# A nanobody against Thermovirga Prp, mutation by mutation

A tyrosine on a strand of Prp, the ribosomal processing cysteine protease from Thermovirga, lay beneath framework and CDR2 side chains of the starting nanobody, on a surface shared with many charged residues. All structures and binding effects described here were computed, and none was measured.

Target sequence, possibly a single domain: MTNVRIYREGRKIKAIEVEGHSGYDEYGKDIVCSALSTVVQMVELGIREVLKCSGYDVKQDKERGFMGIYLLDSEDCEKAQILLETAAKSLKAIENGYGDYVKVWEVAHND

Starting nanobody: QVQLQESGGGLVQPGGSLRLSCAASGRTENVETGSWFRQAPGKEREFVATAFSFVKSTFYADSVQGRFTVSRDNAKNTVYLQMNSLKPEDTAVYYCAIRDFGDRGEVDSYWGQGTQVTVSS

Predicted structure:
Amino acid sequence: MTNVRIYREGRKIKAIEVEGHSGYDEYGKDIVCSALSTVVQMVELGIREVLKCSGYDVKQDKERGFMGIYLLDSEDCEKAQILLETAAKSLKAIENGYGDYVKVWEVAHND
Amino acid sequence: QVQLQESGGGLVQPGGSLRLSCAASGRTENVETGSWFRQAPGKEREFVATAFSFVKSTFYADSVQGRFTVSRDNAKNTVYLQMNSLKPEDTAVYYCAIRDFGDRGEVDSYWGQGTQVTVSS
Repeated sequence: MTNVRIYREGRKIKAIEVEGHSGYDEYGKDIVCSALSTVVQMVELGIREVLKCSGYDVKQDKERGFMGIYLLDSEDCEKAQILLETAAKSLKAIENGYGDYVKVWEVAHND
Repeated sequence: QVQLQESGGGLVQPGGSLRLSCAASGRTENVETGSWFRQAPGKEREFVATAFSFVKSTFYADSVQGRFTVSRDNAKNTVYLQMNSLKPEDTAVYYCAIRDFGDRGEVDSYWGQGTQVTVSS
């Protein structure tokens, strides 16, 4: 089971984490994990190369199947919300198609 | 290497409160997140709450919003979970998780052994 957490403060996404393996890889490759990783990598590419802002960070642990992208300074990179919201919708669409392998969690700041 | 020790679990009545503690020992120089997860019998492990130090924000799953509070005491290297208004659905083994983001973007994840919380009349 791969778990996706979308961290929100108000309406803004502060972080997206993808963690775990899908649990089934009968074909020797996990297309679900590849799709999830591609979405997160596209966000990083867009922030780094298109928006060219530095108020973010990406962390990964390939052995444990973890990838996270974090906004450290939302004011420096406000347009990153377009990419992050697009990613959130894409991750939910993948969950809709592969719900036995992916779960998307909405996680909110308290108050 | 970081070692985690959870405590504070137990049996409590519906509507009651518990406070879980997760003490970290060992090398904790760059600990940036303290999180709580839980697993009920026959269910998958699920996220409960996290405290990010670098954002100075706390985040919660919908099922515990407004009832649980995660906090940190950096002087004691301890993460807490205050659980109020407990329901039978909160019955689970609760796990502490700490992520240490190294200088080169490496992620080291550490998990506790878990503490049982049972909400039953």

Numbering runs sequentially along each chain, without an antibody scheme. That tyrosine is the target's Y7. Every mutation was made in the nanobody, and each mutant was built on and compared with the best design so far.

## F59S

In CDR2, F59 touched the target's Y7, R8, K14, V107, A108 and H109. Replacing it with serine brought a large predicted loss. The mutant could not be placed reliably on Prp, probably because serine cannot fill the space where the ring bridged these strands.

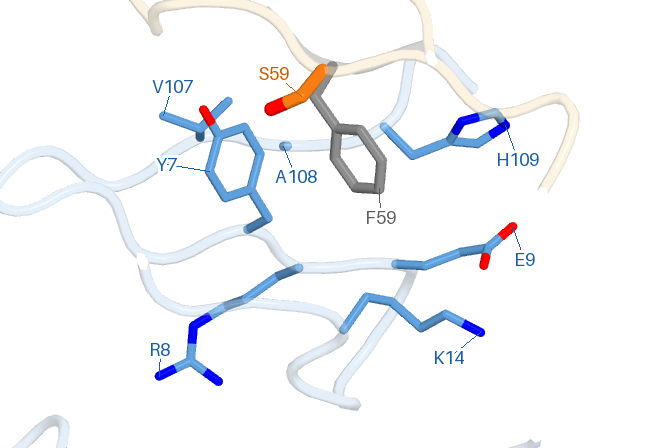
F59S laid onto the earlier pose near the target's Y7, K14 and H109, with the old side chain gray, the new one orange and target residues blue. Throughout, dashed lines are the polar contacts of just the one model drawn; some don't hold up in repeat predictions, and the text doesn't count them.

## R99G

R99, in CDR3, formed a salt bridge with the target's E19 and lay against its F66, close to the like charge of its R5. The glycine mutant was expected to be a much weaker binder. No dependable pose emerged. Glycine removes both charge and bulk and may loosen the loop, so the cause could not be narrowed down.

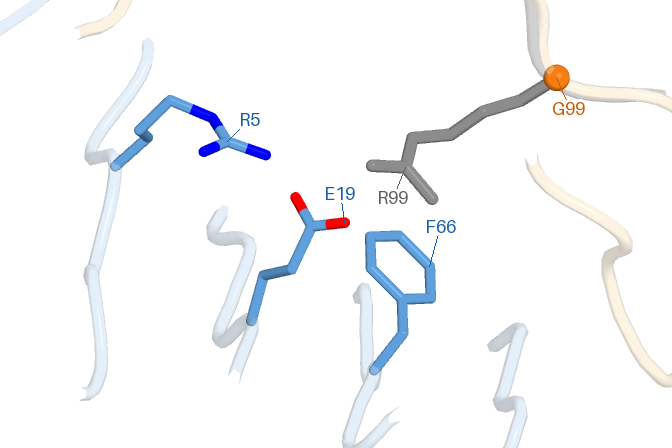
R99G laid onto the earlier pose, with the target's R5, E19 and F66.

## S109I

Further along CDR3, S109 touched the target's helical R64 and made a backbone hydrogen bond to it. Isoleucine was predicted to weaken binding greatly. Its pose was uncertain, but a branched, nonpolar side chain plausibly suits this charged corner poorly.

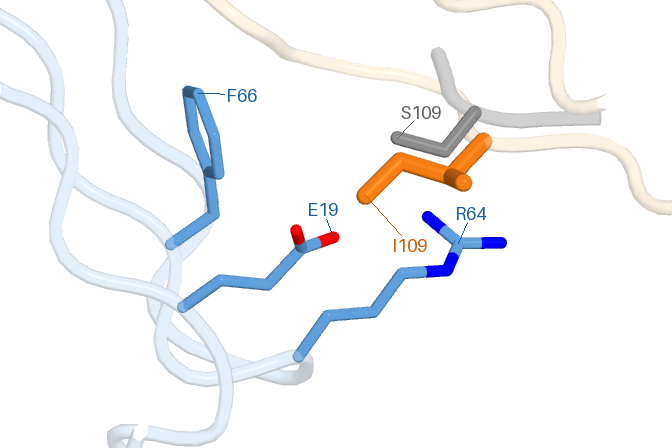
S109I with the target's E19, R64 and F66.

## S109R

The same serine beside the target's R64 next became arginine. This too was a large predicted loss, without a trustworthy pose. Crowding or repulsion from R64 could be responsible. The starting sequence remained the best design so far.

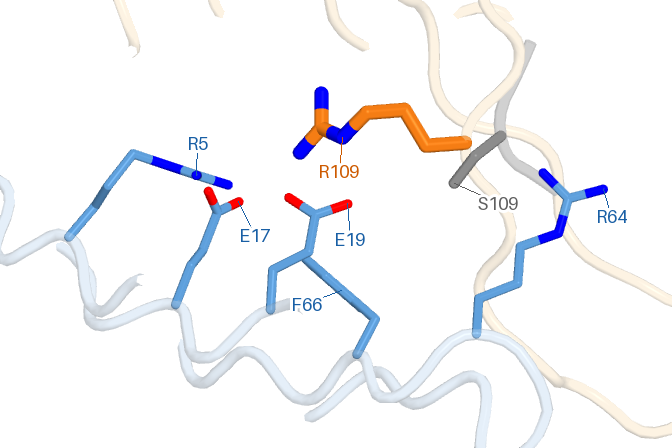
S109R laid onto the earlier pose, with the target's R5, E19, R64 and F66.

## T58D

T58, in CDR2, made a backbone hydrogen bond to the target's H109. Aspartate was computed to be favorable and was carried forward. D58 kept that bond and added another to H109, likely because a carboxylate is a good partner for histidine. The nanobody's G66 and F68 also gained backbone hydrogen bonds to the target's N110, and its K56 reached the target's D73, while its E44 left the target's M1. The benefit may therefore have extended beyond one bond.

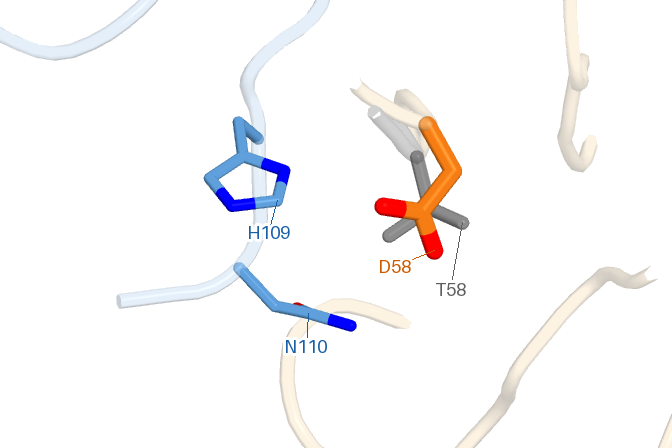
T58D with the target's H109 and N110.

## V107R

The nanobody's V107, in CDR3, now rested against the target's K59, Q60 and D61, with a backbone-to-backbone hydrogen bond to Q60. With arginine, predicted binding was weaker. R107 kept the bond but traded the other contacts for the target's F66. A positive charge near K59 may have been unwelcome.

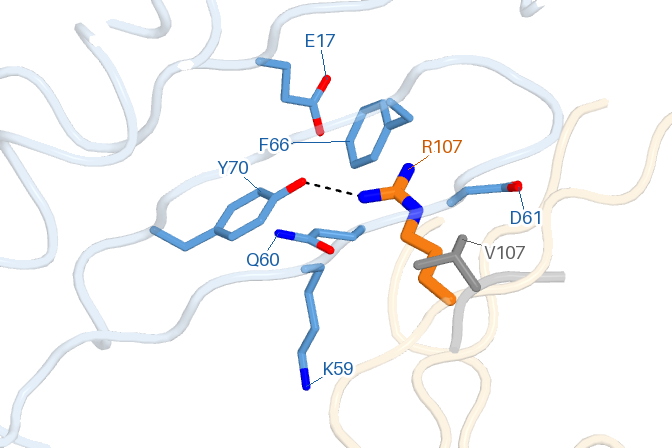
V107R with the target's K59, Q60, D61 and F66.

## S109N

By this stage S109 hydrogen-bonded to the target's D61 and still touched its R64. Asparagine left predicted binding about the same and was not kept. N109 retained only the R64 contact, and the nanobody's V107 lost its backbone bond to the target's Q60. Alongside the earlier mutants, this suggested that compact, neutral polarity matters more here than any particular bond.

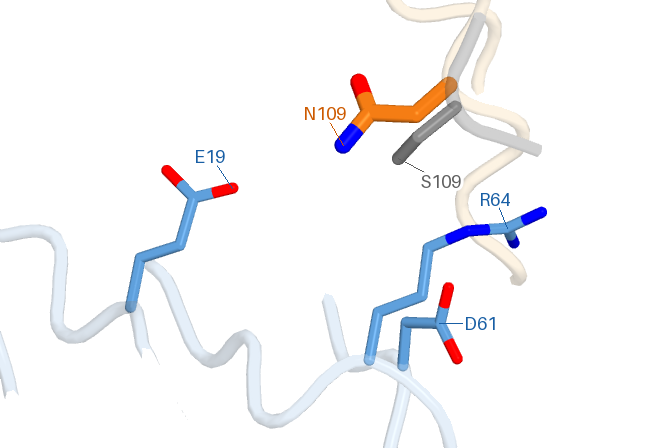
S109N with the target's E19, D61 and R64.

## K56N

K56, in CDR2, touched the target's D73 and made a backbone hydrogen bond to it. Asparagine produced no clear predicted gain or loss, so lysine stayed. N56 had no persistent target contact, and the neighboring S57 lost its hydrogen bond to the target's E9. These interactions apparently contributed little.

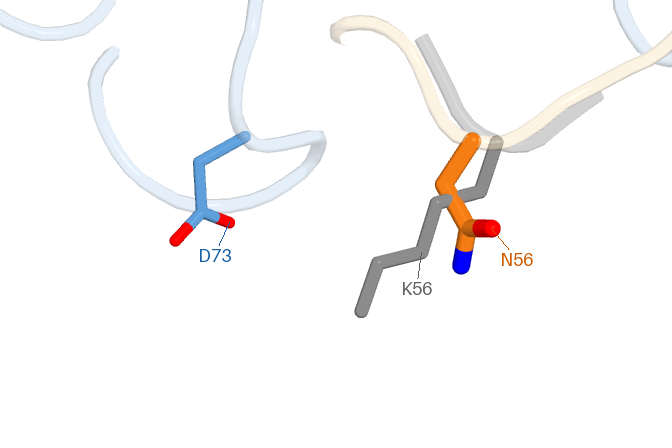
K56N with the target's D73.

## V55I

V55, also in CDR2, lay against the target's K14. Isoleucine was predicted to strengthen binding and joined T58D in the best design so far. I55 met the target's Y70 instead, and the aromatic ring probably offered a better hydrophobic partner for the longer side chain. In the framework, Q65 moved its hydrogen bond from the backbone of the target's H109 to that of A108, and F68 lost its bond to the target's N110.

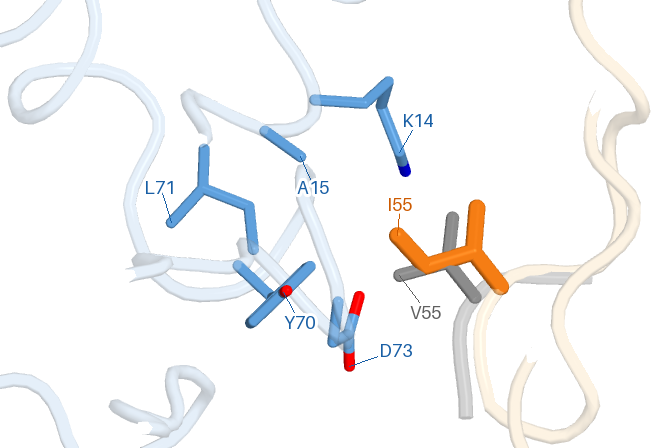
V55I with the target's K14, Y70 and D73.

## R99F

The nanobody's R99, still paired with the target's E19 and near its R5 and F66, was changed to phenylalanine. The result was a large predicted loss. F99 only grazed E19, and new contacts from the nanobody's F59 to the target's V107 and from its S109 to the target's R64 did not compensate. Bulk alone seemed unable to replace the salt bridge.

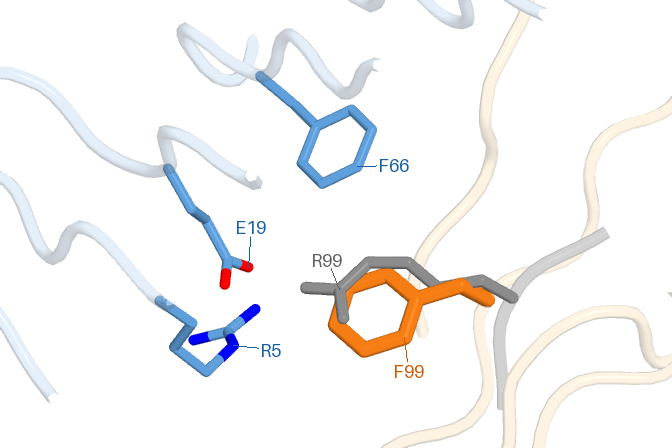
R99F with the target's R5, E19 and F66.

## R99W

Tryptophan then replaced the same arginine between the target's E19 and F66. This mutant was expected to be a weaker binder, though the drop was smaller than with phenylalanine. W99 kept the F66 contact, which may have softened the loss. All the replacements tried here removed the positive charge, suggesting that the salt bridge outweighed any repulsion from the target's R5.

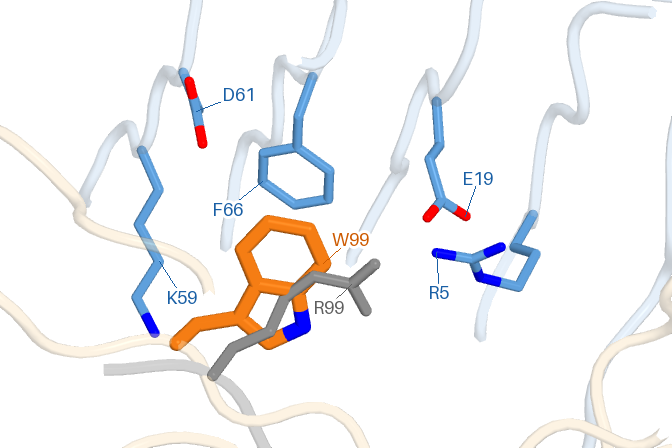
R99W with the target's R5, E19, D61 and F66.

## F52N

F52, in CDR2, spanned the target's Y7 and Y70. Asparagine was computed to be unfavorable. N52 lost Y7 and only brushed Y70, while the nanobody's F54 and S57 shifted their contacts. A small amide probably cannot cover both tyrosines as a ring does.

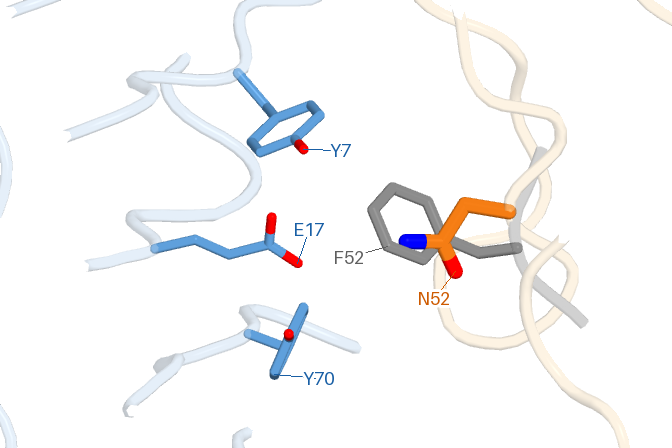
F52N with the target's Y7, E17 and Y70.

## V107F

The nanobody's V107, now touching the target's K59, Q60, D61 and F66, became phenylalanine. Predicted binding was essentially unchanged, and valine stayed. F107 contacted only Q60 and D61, while the nanobody's E32 and F54 engaged K59. The position seemed to accept hydrophobic bulk more readily than arginine.

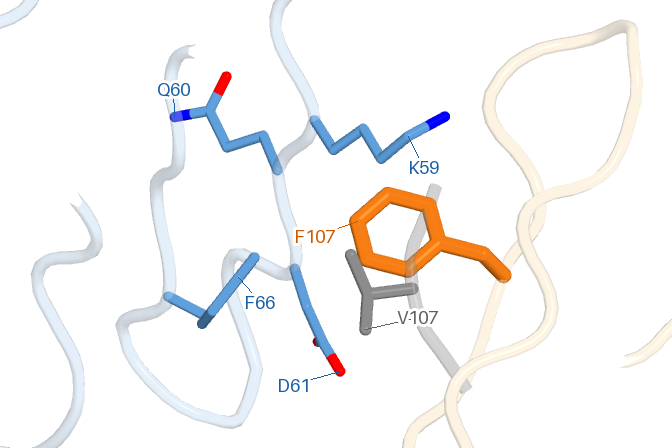
V107F with the target's K59, Q60, D61 and F66.

## E32D

E32, in CDR1, had no lasting target contact in the best design so far. Shortening it to aspartate was computed to be neutral and was not adopted. D32 also stayed clear of the target, consistent with the lack of effect, although the nanobody's F68 regained its bond to the target's N110.

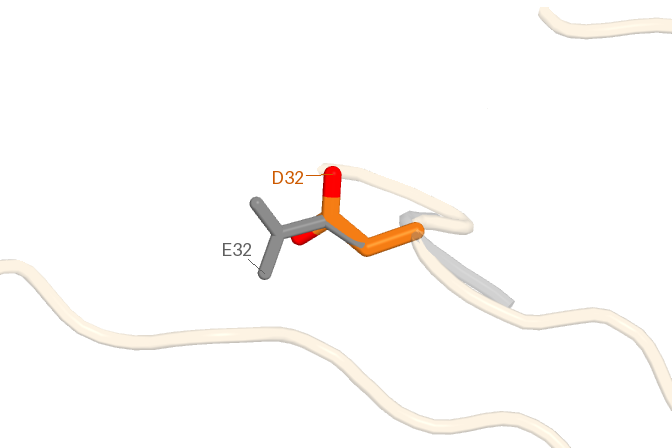
E32D, with no target residue close enough to be drawn.

## F101S

F101, in CDR3, lay against the target's K59. Serine gave a predicted gain and was carried forward. S101 made no stable target contact itself. However, the nanobody's E32 formed a salt bridge with K59, its F54 moved against that lysine, and its R99 formed a salt bridge with the target's E17. Contacts from F54 to the target's L72, and some from the nanobody's V107, were lost. Removing the ring may have opened K59 to better partners.

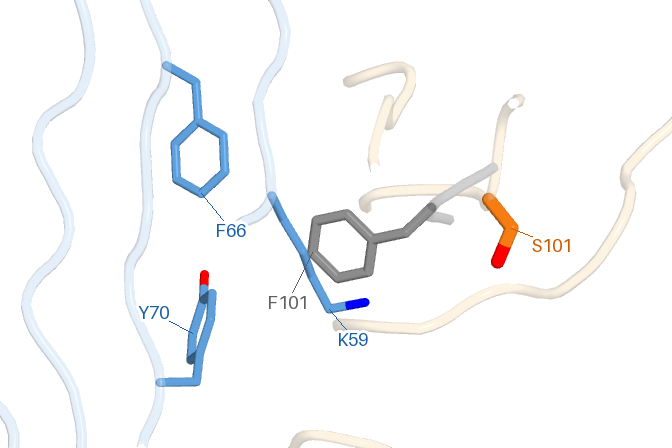
F101S with the target's K59, F66 and Y70.

## G105N

The nanobody's G105, in CDR3, made a backbone-to-backbone hydrogen bond with the target's Q60. Asparagine made little difference to predicted binding, and glycine was retained. N105 kept the bond and also touched Q60, suggesting that the main chain mattered more than the side chain.

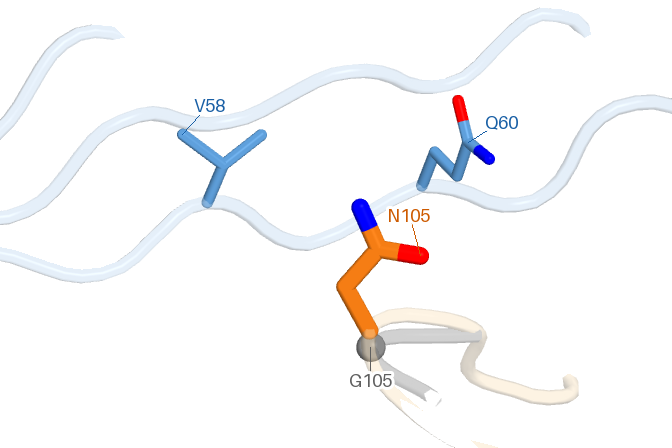
G105N with the target's V58 and Q60.

## T58D, V55I and F101S together

The best design overall carried these three mutations. It had a confidently modelled interface and was expected to be a much stronger binder than the start.

Final nanobody: QVQLQESGGGLVQPGGSLRLSCAASGRTENVETGSWFRQAPGKEREFVATAFSFIKSDFYADSVQGRFTVSRDNAKNTVYLQMNSLKPEDTAVYYCAIRDSGDRGEVDSYWGQGTQVTVSS

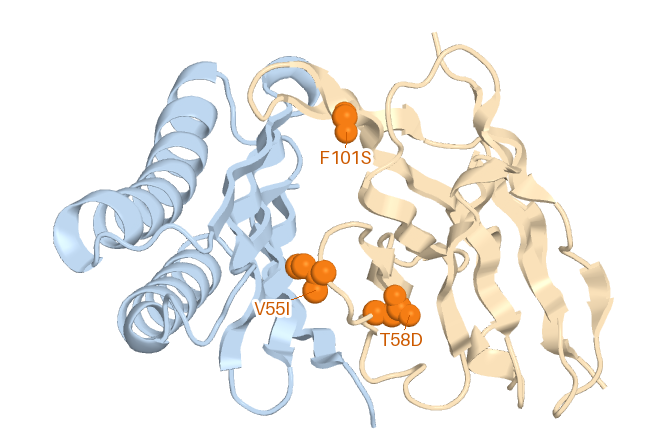
The final complex, with the target pale blue, the nanobody pale orange and the mutated side chains as orange spheres.

## What the predictions favor against Prp

The predictions favor hydrophobic cover for the target's tyrosines. Aromatic rings suited nanobody position 59, over the target's Y7, K14 and H109, and position 52, between its Y7 and Y70. Small polar replacements caused predicted losses at both. Isoleucine at nanobody position 55 added cover for Y70.

Around these rings, the predictions favor matched polar groups. Arginine suited nanobody position 99, near the target's E17 and E19, where glycine and aromatic residues are best avoided. Aspartate suited position 58 beside the target's H109, although only its backbone bond persisted in the final model. A small residue at position 101 appeared to let the nanobody's E32 reach the target's K59.

Along the target's Q60, D61 and R64, the predictions favor valine or phenylalanine over arginine at nanobody position 107, and serine or asparagine over isoleucine or arginine at position 109. Nanobody positions 56 and 105 tolerated asparagine. The framework contacts with the target's R5, W105 and A108 were never tested by mutation, so their contribution remained unknown.